# Mutating a minibinder against triosephosphate isomerase

Target, triosephosphate isomerase from Gammaproteobacteria (possibly a single domain): MRAKLVIANWKMNADKAMLAKLLAGYVAAIKPPVKAVACPPAPYLAQAQQQLDGTAIALGAQNVSQFEKGAYTGEVSLSMLQDLGCEYVILGHSERRSLFGEQDTDIAEKFVATIAAV

Starting minibinder, 69 residues: DEEVIVHELDGTVRRARAGRANVIAVPQDGSDAAASFSFDRDRPERYRETVLALLRAGFEIIVRLPPPQ

Here is the predicted structure of the unmutated complex.
Amino acid sequence: MRAKLVIANWKMNADKAMLAKLLAGYVAAIKPPVKAVACPPAPYLAQAQQQLDGTAIALGAQNVSQFEKGAYTGEVSLSMLQDLGCEYVILGHSERRSLFGEQDTDIAEKFVATIAAV
Amino acid sequence: DEEVIVHELDGTVRRARAGRANVIAVPQDGSDAAASFSFDRDRPERYRETVLALLRAGFEIIVRLPPPQ
């Protein structure tokens, strides 16, 4: 009756072997009407995209920059995430607020930039 | 309405409801509070205050991106 979407936030947990194993497990276990989104750390998005291609498992990102490109060393833009096949983006996770000082206004800027680009 | 479960790798689970919305608001505190909305991308700035209100109320935001096509 009710569709279910599971968004799996990996936080800062991954290596190449873990990624391969956990994603294979998602592909094997997730069946309609359940849908799933894997959200690994940014360095592993490309490997995840390759492994999930042709499957029903969607890819998500744990963060995004409000900026499109430029002098923001270390940041990841929305266009990079879209290029890697991300269908979801997490904004304003509590850990980013409490540990890295992300403010409501910072998160709102990320949101506005995100929806402007889509 | 689509039930959304955010499963953190540490085993923490939070619930939200999305319906047909392309913005999912997830309560940070594990409560059952529900919020979601859809945006019109013609005027993205108009949703800033809506998002600020949700963030102030203790939600985080998950945005559904359109498919590549």

The site combined strands, loops and a helical face. Binder strand 1 paired with the target backbone from Ala3 to Asn9, while strand 5 and the following loop paired with target Glu87 to Leu91. The binder's helix lay against the target helix carrying Ala108, Phe111 and Ile115.

All structures and binding effects here were model predictions, and experiments might show otherwise. Each design was made from, and compared with, the best so far, called the reference.

## Design 1

Within the binder, p.Arg41Pro/p.Glu60Leu increased the predicted affinity for the target. Loop residue 41 gave up a hydrogen bond to the backbone of target Val118, while Leu60 in strand 5 rested against target His93, as glutamate had. An uncharged side chain may have suited that spot, or proline may have stiffened the loop, but neither mutation was isolated. The pair became the reference.

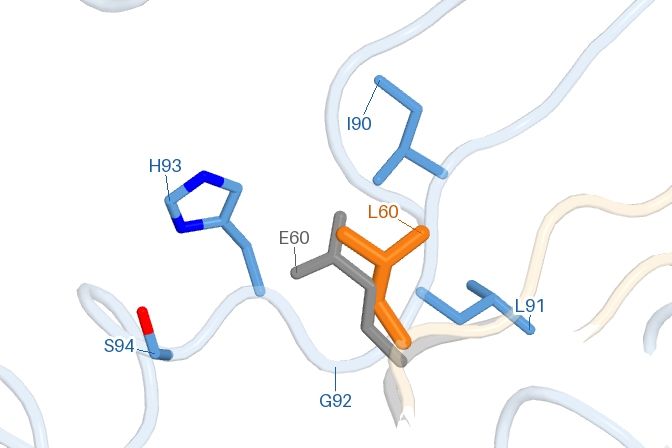
The p.Glu60Leu site with target Ile90 to Ser94, showing the old side chain in gray, the new one in orange and target residues in blue. Each close-up shows one of several predicted models, with close polar atoms joined by dashes; the text counts only contacts that most of the models share.

## Design 2

The way I saw it, p.Leu55Lys was a predicted loss for binding. In the binder helix, leucine had touched target Arg97, Asp104, Ile107 and Ala108. Lysine gained a hydrogen bond to the backbone of target Gly92, but placed a positive charge near Arg97, whose backbone hydrogen bonds with binder residues 55 and 59 disappeared. Those costs probably outweighed the new bond, and Leu55 stayed.

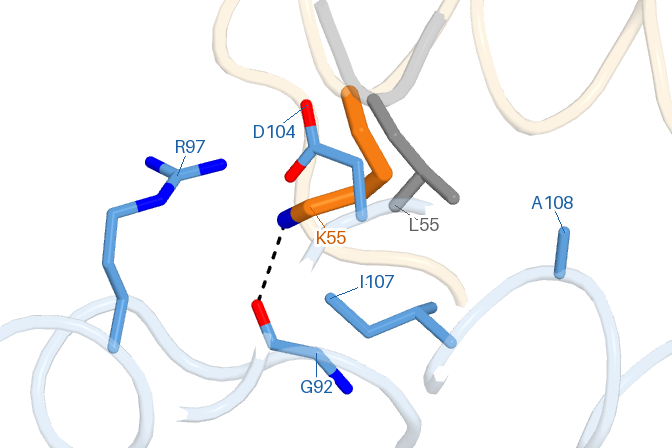
The p.Leu55Lys site among target Gly92, Arg97, Asp104 and Ile107.

## Design 3

With p.Val51Tyr, modelled target engagement fell far below the reference. Valine in the binder helix had fitted against target Ala108 and Phe111; tyrosine kept only Phe111, and binder Tyr47 lost its own contact with that ring. The space between the helices seemed too tight for an aromatic side chain. Val51 was retained.

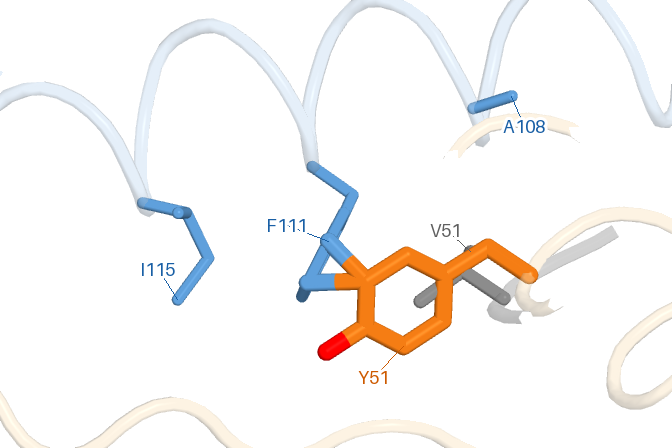
The p.Val51Tyr site beside target Ala108, Phe111 and Ile115.

## Design 4

The p.Glu3Trp/p.Leu52Asn change decreased the binder's predicted affinity. In strand 1, Trp3 kept the backbone pairing with target Leu5 but lost that with Ala3. In the helix, Leu52 had covered target Asp104, Thr105 and Ala108, a patch that the polar asparagine only grazed. A frayed strand or thinner helix packing could have been responsible, and both mutations were dropped.

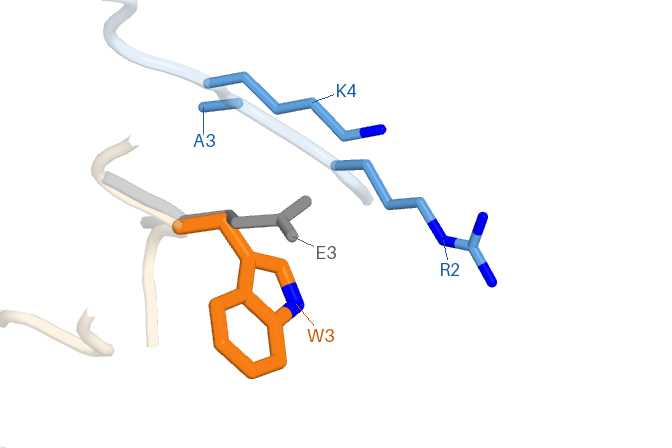
The p.Glu3Trp site alongside target Arg2, Ala3 and Lys4.

## Design 5

I read p.Pro44Leu/p.Leu65Tyr as a loss for computed binding. Pro44 in the binder helix had sat against target Ile115 and Ala116, whereas leucine just brushed Ile115. Loop residue Tyr65 added contacts with target Tyr88, Thr114 and Val118, but binder Tyr47 and Pro66 lost target Ile115 and Val118, respectively. The added packing apparently failed to repay these losses, so the reference stood.

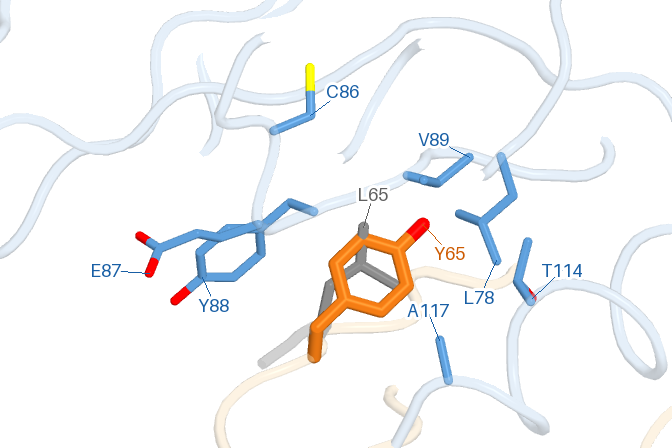
The p.Leu65Tyr site with target Leu78, Glu87, Tyr88, Val89 and Thr114.

## Design 6

The predicted effect of p.Leu55Phe was reduced target engagement. The ring on the binder helix reached target Gly92 but left Ala108. As with lysine, binder residues 55 and 59 lost their backbone hydrogen bonds with target Arg97. Because phenylalanine is neutral, this suggested a shared problem of shape, beyond any charge repulsion. Leucine stayed.

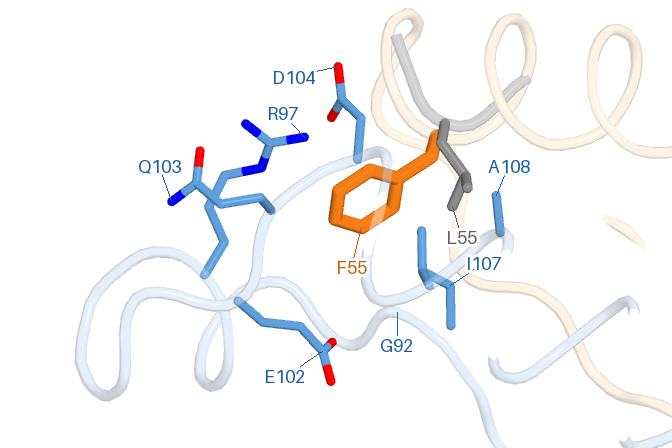
The p.Leu55Phe site among target Gly92, Arg97, Asp104, Ile107 and Ala108.

## Design 7

Within the binder, p.Glu3Ser/p.Leu55Ala/p.Leu65Val left predicted affinity about the same. All three smaller residues preserved their backbone hydrogen bonds: strand residue Ser3 with target Ala3 and Leu5, helix residue Ala55 with target Arg97, and loop residue Val65 with target Glu87. These bonds may have mattered more than the side-chain packing that was trimmed away. The mutations were not carried forward.

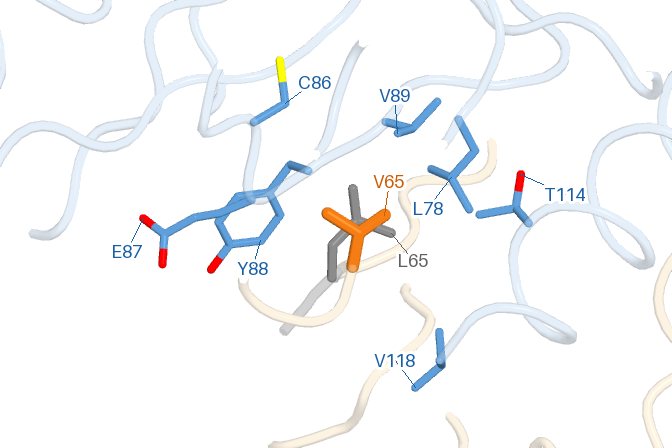
The p.Leu65Val site near target Leu78, Glu87 and Val89.

## Design 8

To my eye, p.Arg17Met/p.Arg48Asn/p.Pro68Thr was a large predicted loss for binding. Met17 in strand 2 removed a like charge near target Arg2, and loop residue Thr68 only skimmed target Gln82. In the helix, Asn48 lost arginine's salt bridge with target Glu109 and its packing against Val112. That looked the likeliest cost, although the three effects were not separated. All were discarded.

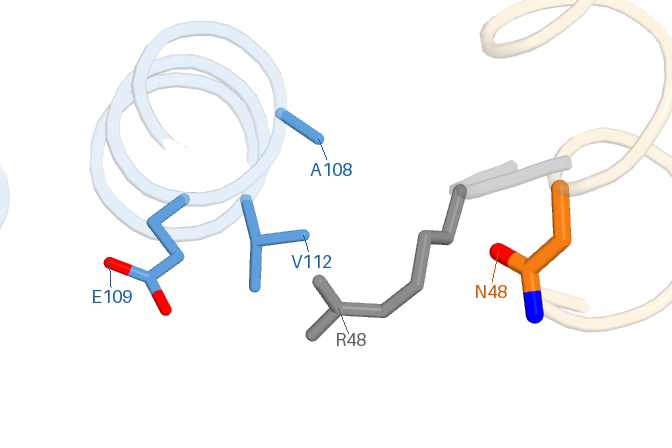
The p.Arg48Asn site opposite target Ala108, Glu109 and Val112.

## Design 9

With p.Asp10Lys/p.Leu60Arg, computed target engagement was reduced. Reversing the charge at binder loop position 10 removed the salt bridge with target Lys11. In strand 5, Arg60 exchanged packing against target His93 for a hydrogen bond to it. Extra positive charge plausibly suited this lysine-bearing region poorly, and the reference was kept.

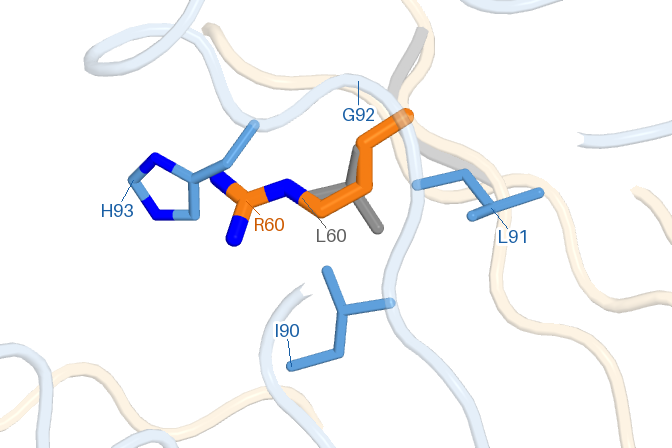
The p.Leu60Arg site beside target Ile90 to His93.

## Design 10

The p.Pro41Ile/p.Leu60Pro/p.Pro67Lys change sharply decreased predicted affinity. The binder could not be placed reliably on the target, so no contacts were available to explain this. Binder positions 41 and 67 lay in loops at the fringe of the interface, but 60 lay in strand 5, where proline, with its constrained backbone and missing amide hydrogen, could have distorted the pairing. None was retained.

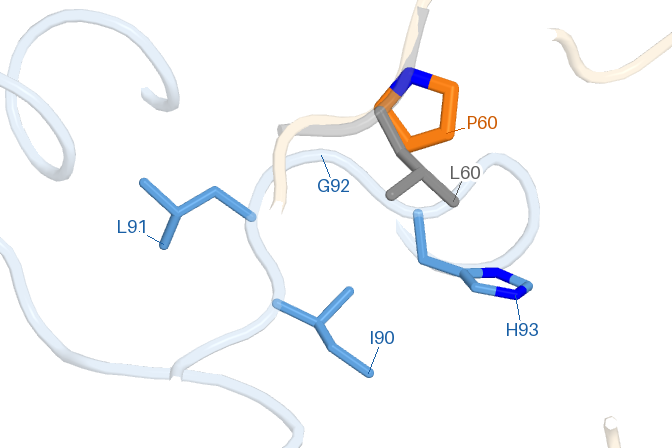
The p.Leu60Pro site with target Ile90, Leu91, Gly92 and His93.

## Design 11

As I saw it, p.Glu8Asn/p.Arg48Ala/p.Val51Leu was a heavy loss for modelled binding. Asn8 in strand 1 still hydrogen-bonded to target Asn9, but lost the bond to His93 and the salt bridge with Lys11. In the binder helix, Ala48 lost target Glu109 and Val112, and Leu51, like tyrosine earlier, lost target Ala108. Missing charges and extra bulk could both have contributed. The reference was unchanged.

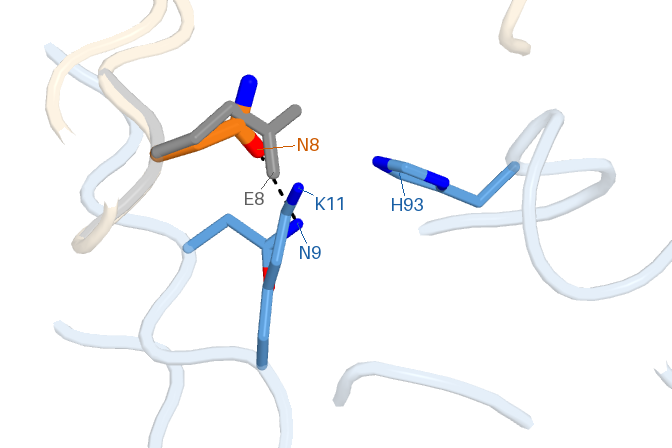
The p.Glu8Asn site among target Asn9, Lys11 and His93.

## Design 12

The predicted effect of p.Val23Leu was greatly reduced target engagement. This strand 3 residue touched target Phe111 before and after, but its binder neighbours rearranged: Phe37 lost that ring, while Phe39 gained it and left target Val118. One extra carbon seemed enough to upset a closely fitted hydrophobic cluster. Val23 stayed.

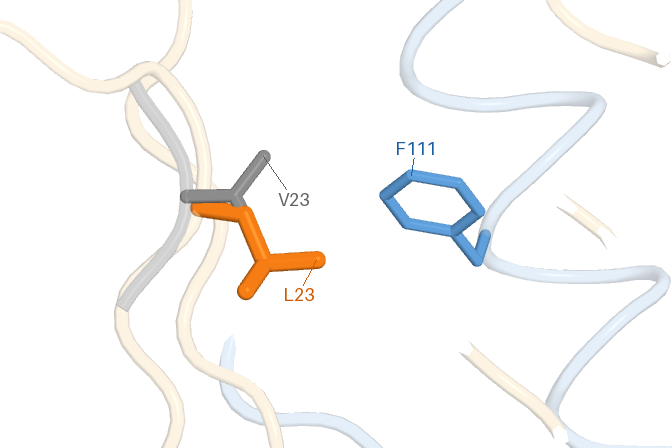
The p.Val23Leu site next to target Phe111.

## Design 13

Within the binder, p.Ile61Leu did not appreciably alter predicted affinity. The strand 5 residue kept both its backbone pairing with target Leu91 and its contact with target Phe111. The cluster apparently tolerated different branching here when volume was conserved. The reference kept isoleucine.

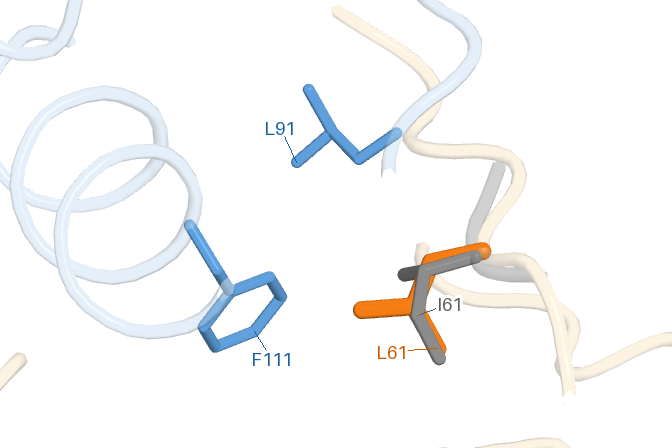
The p.Ile61Leu site with target Leu91 and Phe111.

## Design 14

I took p.Arg48Leu/p.Phe59Trp as a large predicted loss for binding. Leu48 in the helix could not form the salt bridge with target Glu109 and hardly reached Ala108 and Val112. Trp59 in strand 5 lost the backbone hydrogen bond with target Arg97. Asparagine, alanine and leucine at binder position 48 had now all accompanied large losses, implicating the arginine, though never in isolation. Both mutations were dropped.

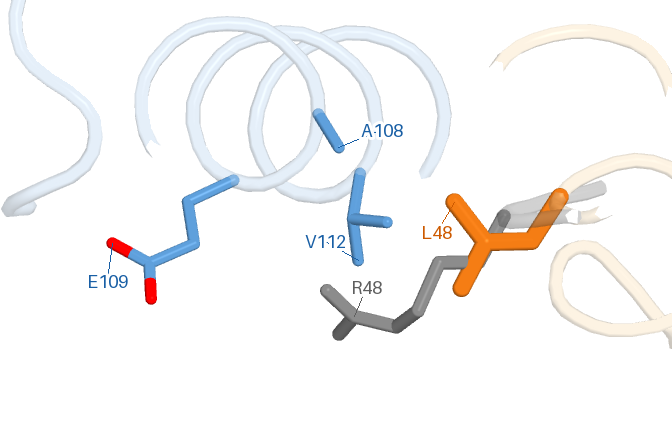
The p.Arg48Leu site facing target Ala108, Glu109 and Val112.

## Design 15

With p.His7Tyr/p.Ile24Met, modelled target engagement was comparable to the reference. Tyr7 in strand 1 preserved the backbone pairing with target Ile7 and Asn9. Met24 in strand 3 settled against target Leu5 and Tyr88, where isoleucine had only grazed Leu5, but binder Glu8 lost its hydrogen bond to target Asn9. The changes may have cancelled, and neither mutation was adopted.

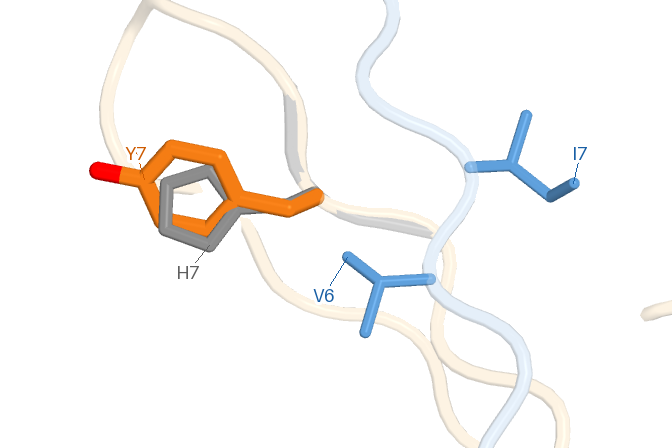
The p.His7Tyr site alongside target Val6 and Ile7.

## Design 16

The p.Glu8Asp change increased the binder's predicted affinity. The shorter acid in strand 1 kept the hydrogen bonds to target Asn9 and His93 and the salt bridge with Lys11, while binder Arg14 gained a hydrogen bond to target Ser94. Holding the same polar partners with a less flexible side chain may have outweighed lost packing against target His93 and a like charge near target Glu95. This design became the reference.

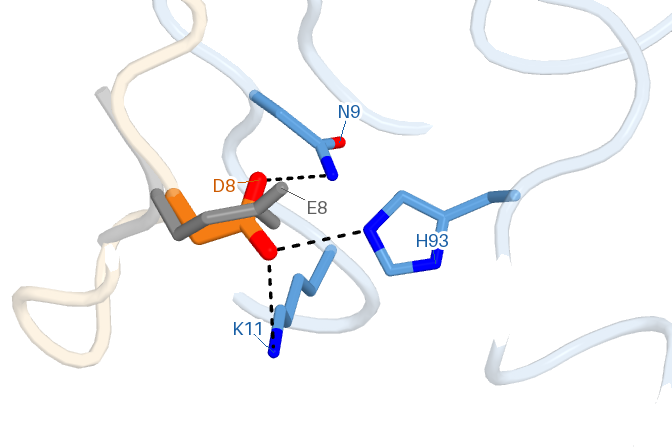
The p.Glu8Asp site among target Asn9, Lys11 and His93.

## Design 17

The way I saw it, p.His7Ala/p.Phe39Met/p.Phe59Gln was a loss for computed binding. Ala7 kept the strand 1 pairing. Loop residue Met39 traded target Val118 for Phe111, and binder Phe37 lost that ring, echoing design 12. Gln59 in strand 5 lost the backbone hydrogen bond with target Arg97. Either disturbance could have explained the result, and the reference stood.

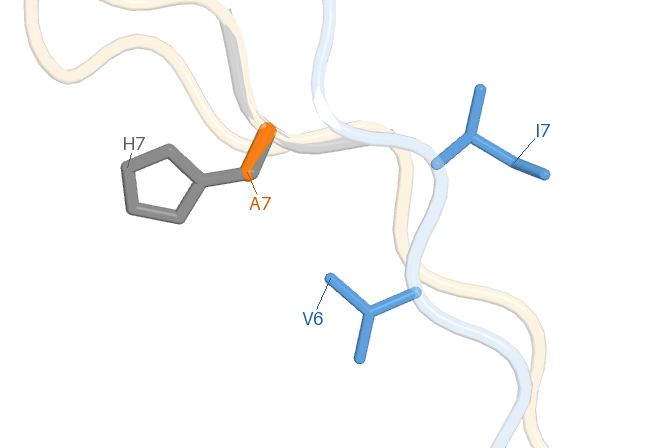
The p.His7Ala site beside target Val6 and Ile7.

## Design 18

The predicted effect of p.Leu9Met/p.Phe59His/p.Pro66Arg was improved target engagement. Met9, in the loop after strand 1, kept leucine's contacts with target Asn9, Trp10 and Asn13 and extended to Met18. His59 in strand 5 preserved the backbone hydrogen bond with target Arg97. Loop residue Arg66 exchanged packing against target Val118 for a salt bridge with Glu87. Longer hydrophobic reach and the new charge pair were both plausible contributors, and all three mutations were carried forward together.

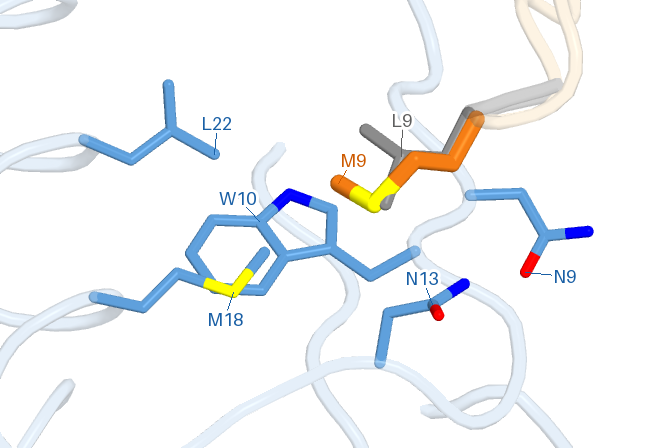
The p.Leu9Met site with target Asn9, Trp10, Asn13, Met18 and Leu22.

## The final design

Design 18 was the best overall, with far better predicted binding than the start and a confidently modelled interface. It carried p.Glu8Asp/p.Leu9Met/p.Arg41Pro/p.Phe59His/p.Glu60Leu/p.Pro66Arg.

Final sequence: DEEVIVHDMDGTVRRARAGRANVIAVPQDGSDAAASFSFDPDRPERYRETVLALLRAGHLIIVRLRPPQ

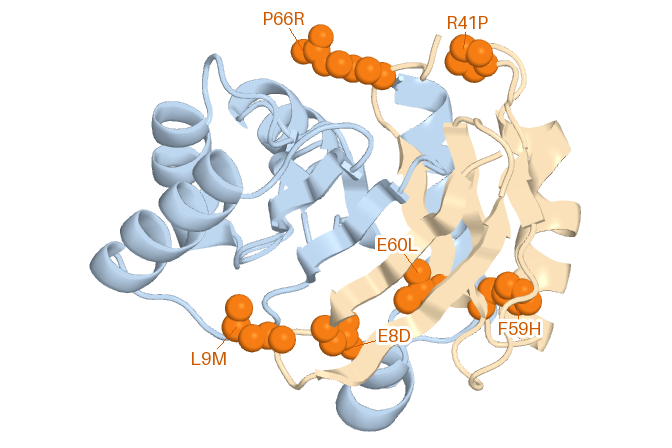
The whole final complex, with the target in pale blue, the binder in pale orange and side chains that differ from the start as orange spheres.

## What this target wants from a binder

The predictions favored two stretches of backbone pairing, through binder positions 3, 5, 7 and 9 and through 61, 63 and 65. Several of these side chains could vary in designs that preserved the pairing.

Around target Phe111, they favored a closely sized hydrophobic cluster of binder Val23, Phe37, Tyr47, Val51 and isoleucine or leucine at 61. Enlarging either valine alone was very costly. Near target Arg97, they favored residues that preserved the backbone hydrogen bonds: leucine or possibly alanine at binder position 55, and phenylalanine or histidine at 59.

They also favored complementary charges, pairing binder Asp8 and Asp10 with target Lys11, binder Arg48 with target Glu109, and binder Arg66 with target Glu87. Of these, only aspartate over glutamate at 8 was tested alone. Binder Met9, Pro41 and Leu60 were likewise supported only in combination.

The predictions argued against added bulk at binder positions 23 and 51 and against lysine or phenylalanine at 55. With less certainty, they disfavored removing the charges at 8, 10 and 48, thinning the helix contacts at 44 and 52, and placing proline in strand 5.